A phenylalanine on one of the target's strands was the landmark of this site, with aromatic and aliphatic side chains of the binder gathered around it. The target was a flavin reductase like domain-containing protein from Aspergillaceae, and the binder a 64-residue miniprotein. Every complex here was modeled, and every binding outcome is a prediction drawn from those models, not a measurement.

Target sequence: MRHVPHPVAIITSTDPRNGSDSPARGMTVSSFNTVSLSPSPIISFNVRRPSETLAALLLSDRFLVHLLAPNLRTAALARAFSRGNNTRTELEDFEFTQYLSEEGKVPLSLPLLREKEEHAKGSDIPFVLECKVHQQVQVNDHTVVLGQVLHTLGQIAESRRSEADELCLTYADTRFWRMGDQID

Starting binder: MADDDDDDADFAAFLEALLKEPQKSGRFPAGFSPSVWQLLLYMVKNGQFLTKKQQKKKIKKKKQ

Predicted structure:
């Protein structure tokens, strides 16, 4: 398994019990996948228990999925969240902002990772998915989370949308990789 | 100009073109799997990909 390449994403959520002062919860997953599109777009990922990020998203019923472009900045970001929650992680090129999720009965502020304005190129975190929990399934020491995608945010600067060299950040053999050269 | 108010329409056209190119070559040039690009296109077509204005309304900057 450790030699199988996996796309990398960062999941963030918040504990709704603490209001606007709630610490940001975040974790890197290497199991992100799409499940189906119609009638509702469903994605999945797996979480080893215990996890404070998992606990937060189950309580709030909301989370964000950050899709990452492959570079040194995003590899460092993903490493910072590799062991689950980091409430006060120092992020050299990134910062948390607040994203208002209005899809529940009560509006919820979710932690959104963005490039710091002074470093922003618009290409490190091209897309973010706002999700609600659709289902969870416990499998051994893991929980499979199924999320319904409610909205998508785009963070790509127009000048960077078409570069094929900027492939998905991949994790294999305890390391982060670019996708390899085209075979065909 | 990159800041044109037509950015959403341009992005939809970009996604349509991207999905056609991999079908010809069998590879997606932007690095995400075909299913991720199909998800993004679905979100655009169903009005669930936020416009710049919608994103500004939902994203709070840090206090000055």
């Amino acid at each position: 398994m450790r030699h199988v390449p996996h796309p990398v994403a960062i999941i963030t959520s918040t504990d709704p019990r603490n209001g606007s002062d709630s610490p940001a919860r975040g974790m890197t997953v290497s199991s992100f996948n799409t499940v189906s599109l119609s009638p509702s777009p469903i994605i999945s990922f797996n979480v080893r228990r215990p996890s404070e990020t998992l606990a937060a998203l189950l309580l709030s019923d909301r989370f964000l999925v950050h899709l990452l472009a492959p570079n040194l900045r995003t590899a460092a970001l993903a490493r910072a969240f590799s062991r689950g929650n980091n409430t006060r992680t120092e992020l050299e090129d990134f910062e948390f902002t607040q994203y208002l999720s209005e899809e529940g009965k009560v509006p919820l502020s979710l932690p959104l990772l963005r490039e710091k304005e002074e470093h922003a190129k618009g290409s490190d975190i091209p897309f973010v998915l706002e999700c609600k929990v659709h289902q969870q399934v416990q499998v051994n020491d893991h929980t499979v989370v199924l999320g319904q995608v409610l909205h998508t945010l785009g963070q790509i600067a127009e000048s960077r949308r078409s570069e094929a060299d900027e492939l998905c950040l991949t994790y294999a053999d305890t390391r982060f990789w670019r996708m390899g050269d085209q075979i065909d | 100009m990159a800041d044109d108010d037509d950015d959403d329409a341009d992005f939809a056209a970009f996604l349509e073109a991207l999905l056609k190119e991999p079908q010809k070559s069998g590879r997606f040039p932007a690095g995400f799997s075909p299913s991720v690009w199909q998800l993004l296109l679905y979100m655009v077509k169903n009005g669930q990909f936020l416009t710049k204005k919608q994103q500004k309304k939902k994203i709070k900057k840090k206090k000055q």

That landmark was the target's Phe127. Replacements were always in the binder, and each variant was compared with the parent sequence, the best design up to that point.

## Variant 1: positions 49 and 59

Phe49→Asp + Ile59→Lys was predicted to be strongly deleterious. The binder's loop residue Phe49 had rested against the target's Phe127 and Thr152 to Gly154, while Ile59, in its third helix, met the target's Leu112. The variant could not be docked reliably. Putting charges into two nonpolar contacts was a plausible cause, though their shares could not be separated.

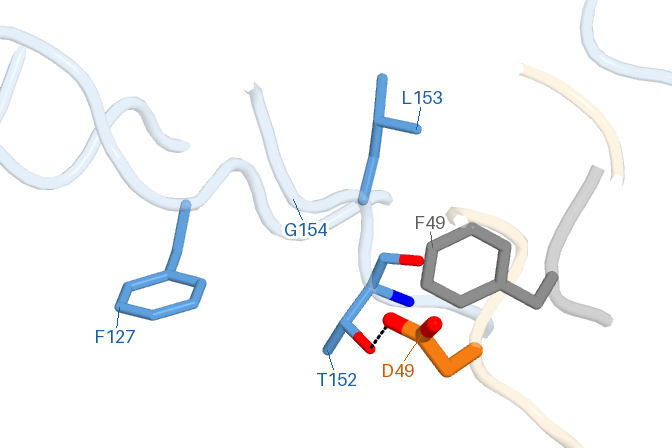
Phe49→Asp beside target Phe127, Thr152, Leu153 and Gly154, with the old side chain gray, the new one orange and target residues blue. Dashes in these pictures mark polar contacts in a single prediction; the text follows the consensus of the predictions, so the two can differ.

## Variant 2: positions 2, 11, 43 and 58

Ala2→Ser + Phe11→Met + Met43→Thr + Lys58→Arg was predicted to be beneficial, and became the parent sequence. In the binder's second helix, Thr43 traded methionine's broad packing for a hydrogen bond to target Thr152. Arg58 hydrogen-bonded to target Tyr99 and moved the salt bridge from Glu102 to Glu130. These polar contacts may have outweighed position 11's lost packing on target Phe127 and Arg161. Position 2 stayed out of contact.

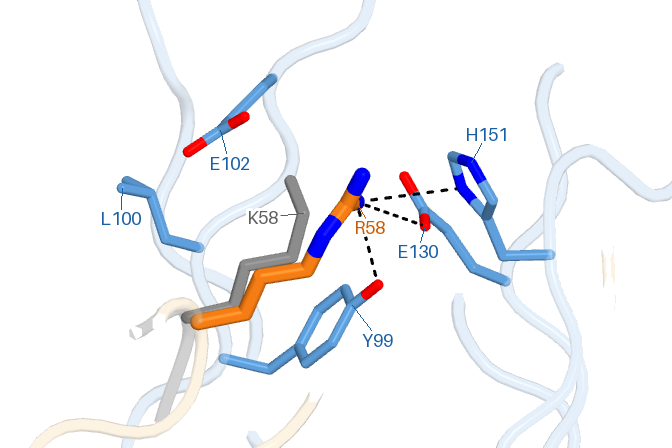
Lys58→Arg with target Tyr99, Leu100, Glu102 and Glu130.

## Variant 3: positions 18, 28, 36 and 55

The prediction for Leu18→Tyr + Phe28→Val + Val36→Ser + Gln55→Ser was deleterious. The first three positions had only grazed the target. Gln55 had hydrogen-bonded to the backbone of target Gly154, and the shorter serine kept only the packing on Leu153. The binder also shifted, pulling its Phe32 away from target Leu68 and Pro126, so the cost may have been spread across the interface.

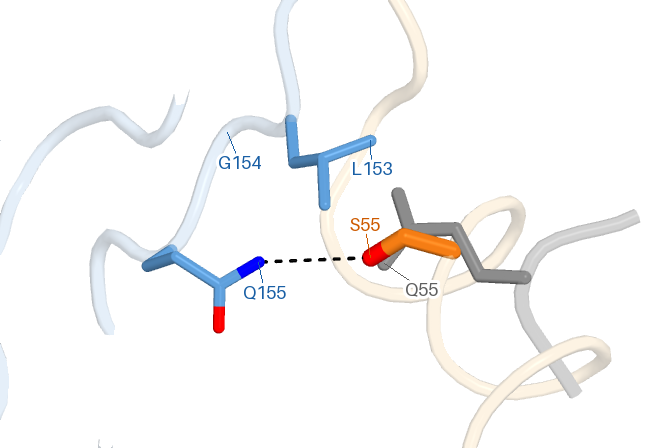
Gln55→Ser beside target Leu153, Gly154 and Gln155.

## Variant 4: positions 39, 49, 59 and 60

Leu39→Arg + Phe49→Ser + Ile59→Phe + Lys60→Leu came out as strongly deleterious in the prediction. No dependable binding mode emerged. The binder's Leu39 had nestled among target Thr34, Leu37 and Pro41, a largely nonpolar patch that would probably suit arginine poorly. Serine also removed the ring at position 49, so there was more than one suspect.

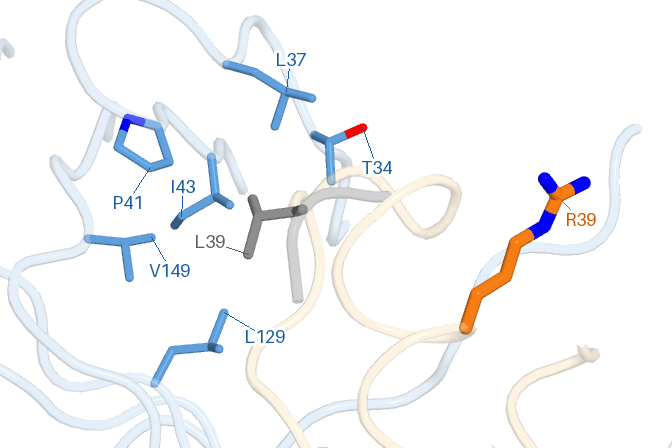
Leu39→Arg, laid onto the parent's pose, near target Thr34, Leu37 and Pro41.

## Variant 5: positions 18, 39, 42 and 62

A deleterious effect was predicted for Leu18→Trp + Leu39→Val + Tyr42→Leu + Lys62→Phe. Val39 still touched target Leu37 and Pro41 but no longer reached Thr34. Leu42 lost tyrosine's hydrogen bonds to the backbone of target Leu37 and Pro39, which a hydrocarbon side chain cannot make. Neither new aromatic ring found a steady partner, which pointed toward the second helix as the source of the loss.

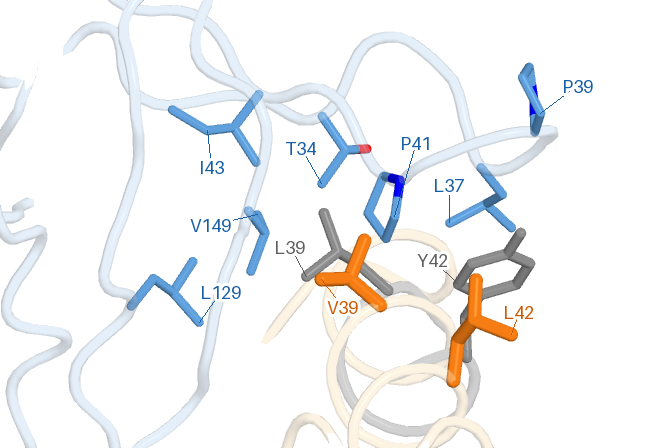
Leu39→Val + Tyr42→Leu near target Thr34, Leu37, Pro39 and Pro41.

## Variant 6: positions 35 and 42

Ser35→Asp + Tyr42→His was predicted to be neutral, and the parent sequence stayed. Asp35 touched target Thr34 without serine's hydrogen bond. His42 kept the packing on target Leu37 and Pro41 and the bond to the Leu37 backbone. A ring able to donate a hydrogen bond thus seemed an adequate stand-in for tyrosine.

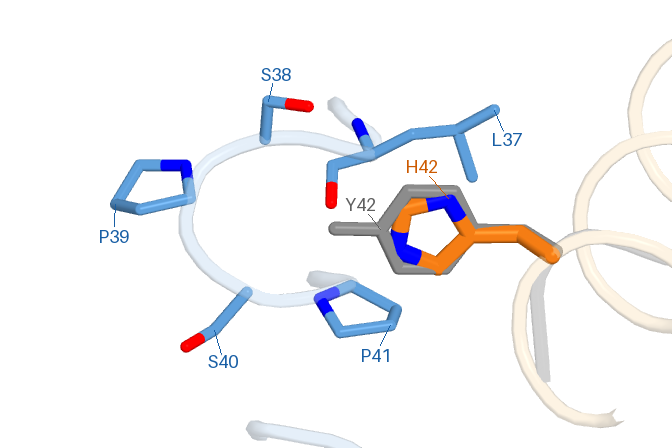
Tyr42→His along the target loop from Leu37 to Pro41.

## Variant 7: positions 7 and 49

Asp7→Glu + Phe49→Tyr was likewise neutral in the prediction, and was not kept. Glu7 escaped aspartate's closeness to the like-charged target Glu158. Tyr49 held on to target Thr152 and Gly154 but left Phe127 and Leu153. As the pose moved, the binder's Met11 reached target Phe127 and its Phe32 let go of it, so gains and losses may have cancelled.

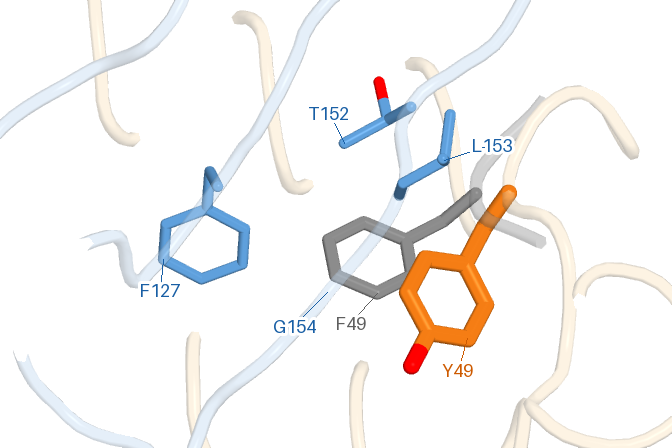
Phe49→Tyr with target Phe127, Thr152, Leu153 and Gly154.

## Variant 8: positions 11, 36, 40 and 62

Met11→Val + Val36→His + Leu40→Val + Lys62→Leu was predicted to be deleterious. Locally, little looked amiss: Val40 retained target Phe127 and Thr152, His36 gained packing on target Pro7 and Phe32, and positions 11 and 62 made little or no contact. But the binder shifted, and its own Phe32 lost target Leu67, Leu68 and Pro126. That loss may have outweighed the additions.

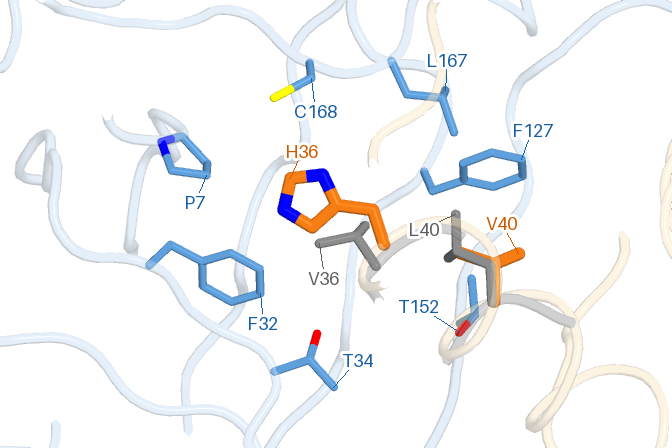
Leu40→Val + Val36→His near target Pro7, Phe32, Phe127 and Thr152.

## Variant 9: positions 27, 36, 48 and 50

For Arg27→Ser + Val36→Asn + Gln48→Trp + Leu50→His, the predicted effect was strongly deleterious. The models gave no trustworthy pose. The binder's Gln48 and Leu50 had both paired backbone to backbone with target Thr152. Gln48 also bonded to the backbone of target Val149 and Leu150, while Leu50 lay against Tyr99, His151 and Leu153. Bulky or polar rings may have disrupted this close fit, although the binder's Arg27, which had touched target Leu169 and Ala172, was removed too.

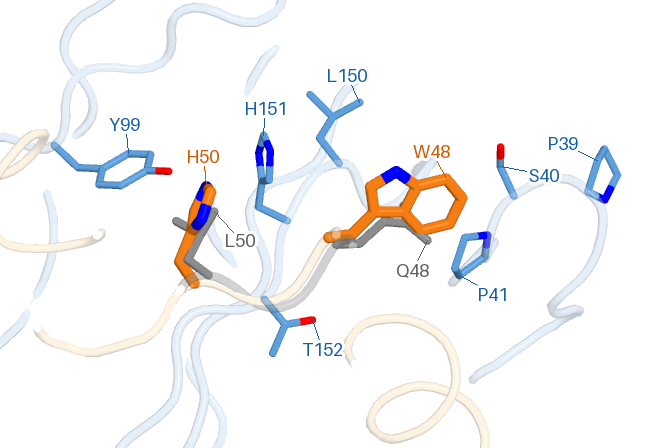
Gln48→Trp + Leu50→His near target Tyr99, Leu150, His151 and Thr152.

## Variant 10: positions 18, 30, 37 and 49

Leu18→Val + Ala30→Tyr + Trp37→Ile + Phe49→Tyr was predicted to be beneficial, and all four were carried forward. Where alanine had hardly reached the target, the loop residue Tyr30 spread across target Ala69, Ser123, Pro126 and Ile156. Val18 and Ile37 made no steady contact, and the binder's Met11 met target Phe127 as Trp37 and Phe49 gave it up. Since Tyr49 had appeared in a neutral variant, Tyr30 was a likely contributor, though it was not tested alone.

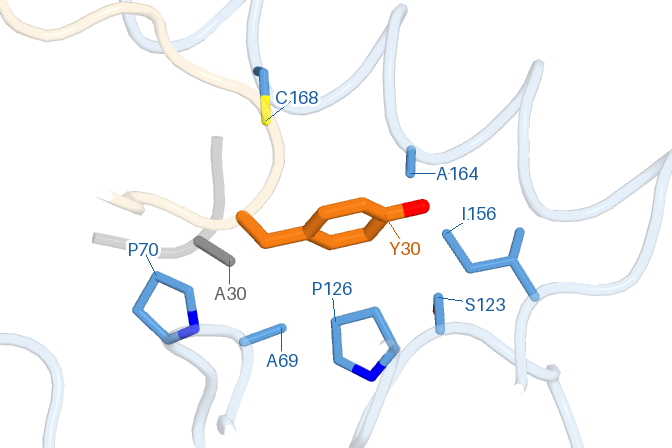
Ala30→Tyr among target Ala69, Ser123, Pro126 and Ile156.

## Variant 11: positions 30 and 55

Tyr30→Arg + Gln55→His was deleterious by prediction. The pose changed, and Arg30 left tyrosine's patch for target Met179 and Gln182. His55 preserved the contacts with target Leu153 and Gly154 but lost the hydrogen bond to Gln155. A charge may have been unwelcome on that mostly nonpolar patch, though the missing bond could also have mattered.

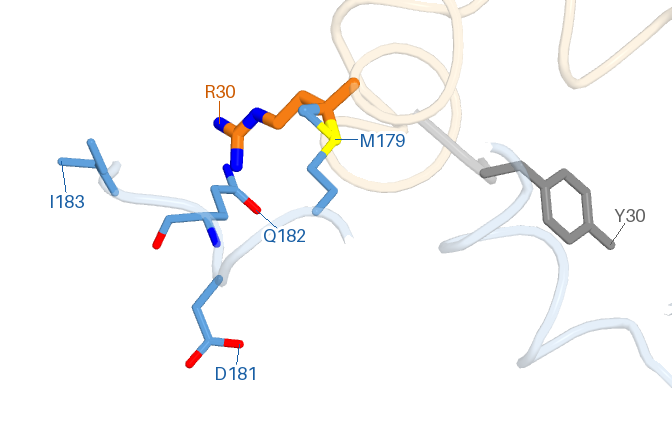
Tyr30→Arg, with the old binder laid onto the new pose, near target Met179 and Gln182.

## Variant 12: positions 39 and 50

Leu39→Gln + Leu50→Asn was predicted to be strongly deleterious. The binder no longer had a well-defined placement. Its Leu39 had by then been touching target Leu129 and Val149 as well as Thr34, Leu37 and Pro41, and its Leu50 had covered Tyr99, His151 and Leu153. These amides roughly match leucine in size, so the likely problem was polarity: burying them costs hydrogen bonds to water.

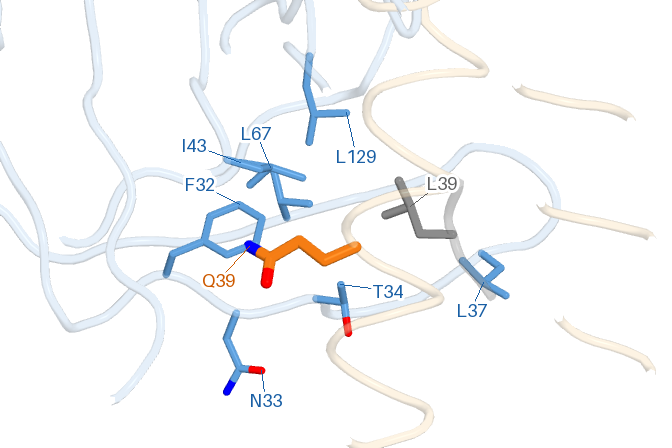
Leu39→Gln, laid onto the parent's pose, near target Thr34, Leu37 and Leu129.

## Variant 13: positions 42, 43, 48 and 62

The models predicted Tyr42→Phe + Thr43→His + Gln48→Arg + Lys62→Leu to be deleterious. His43 added packing and hydrogen bonds along target Val149 to Thr152. However, Phe42, lacking the hydroxyl, lost the bond to target Pro39, and Arg48 lost those to Val149 and Leu150. The binder's Leu39 also slipped off target Thr34 and Leu129, while Leu62 found no partner. Richer contacts at one position apparently did not repay the losses around it.

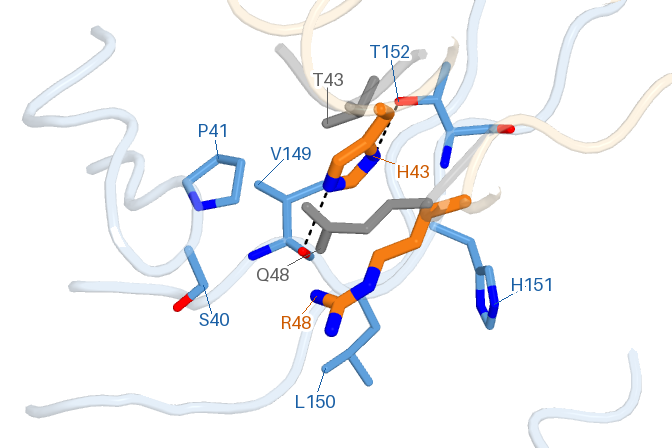
Thr43→His + Gln48→Arg beside target Pro41 and Val149 to Thr152.

## Variant 14: positions 14, 42, 43 and 58

Phe14→Arg + Tyr42→Ile + Thr43→Phe + Arg58→Tyr had a strongly deleterious predicted effect. Arg14 and Ile42 merely brushed the target. Phe43 packed widely but could not hydrogen-bond to target Thr152, and Tyr58 gave up the hydrogen bond to target Tyr99 and the salt bridge to Glu130. The pose shifted as well. Losing several polar anchors together could explain the size of the drop.

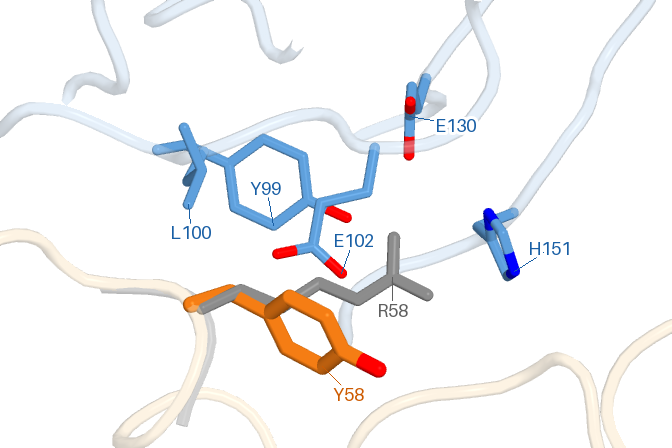
Arg58→Tyr with target Tyr99, Leu100, Glu102 and Glu130.

## Variant 15: positions 30 and 62

Tyr30→Leu + Lys62→Ala was predicted to be beneficial, and was kept. Leu30 only skimmed target Ala69, Pro70, Phe127 and Ile156, so its contacts did not explain the gain, and a ring was evidently not essential there. Ala62 settled against target Gln98, Tyr99 and Leu100, where lysine had made no steady contact, and the binder's Arg58 added a salt bridge to target Glu102. A small side chain may have let the third helix sit closer.

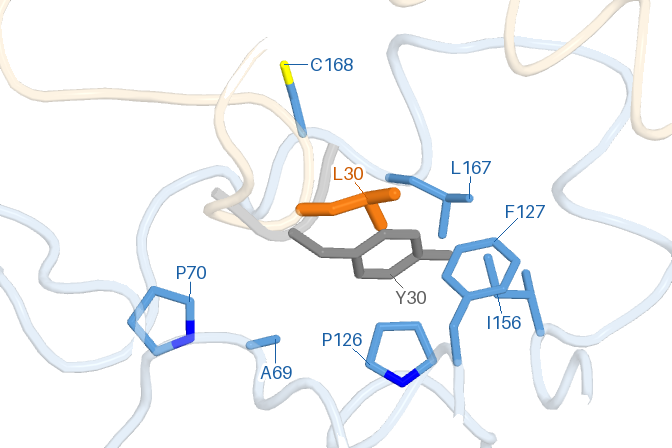
Tyr30→Leu near target Ala69, Pro70, Phe127 and Ile156.

## What the target asked of a binder

Variant 15 was the best design overall, with a confidently modeled interface and predicted binding far better than at the start. It carried Ala2→Ser + Phe11→Met + Leu18→Val + Ala30→Leu + Trp37→Ile + Met43→Thr + Phe49→Tyr + Lys58→Arg + Lys62→Ala.

Final binder: MSDDDDDDADMAAFLEAVLKEPQKSGRFPLGFSPSVIQLLLYTVKNGQYLTKKQQKKRIKKAKQ

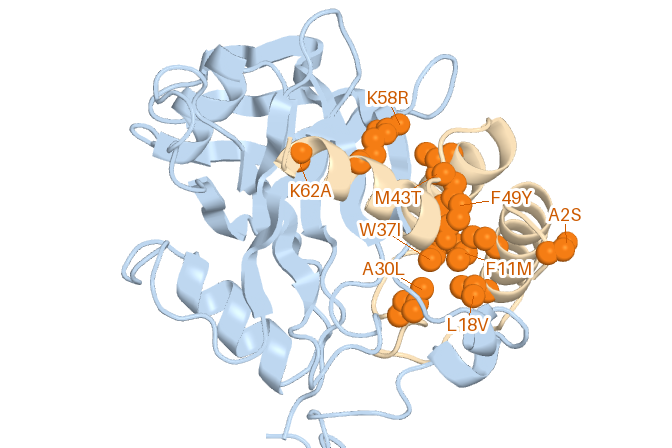
The final complex, with the target pale blue, the binder pale orange and side chains that differ from the start as orange spheres.

Because replacements came in groups, the lessons for single positions remain inferences. The predictions favored a nonpolar core on the binder: leucine at 39 against target Leu37, Pro41 and Leu129, leucine at 50 beside target His151, and an aromatic ring at 49 over target Thr152 and Gly154. The binder's Met11, Phe32 and Leu40 covered target Phe127.

Around that core, they favored a hydrogen-bonding ring at binder position 42, and Thr43, Gln48 and Gln55 bonding along the target's Val149 to Gln155. Arginine at 58 suited the target's Glu102 and Glu130, with a small residue at 62 and an uncharged one at 30.

They disfavored variants with polar or charged side chains at 39 or 50, or with no ring at 49. The same held for those that removed the hydrogen-bond donor at 42 or pulled the binder's Phe32 off the target's Leu68.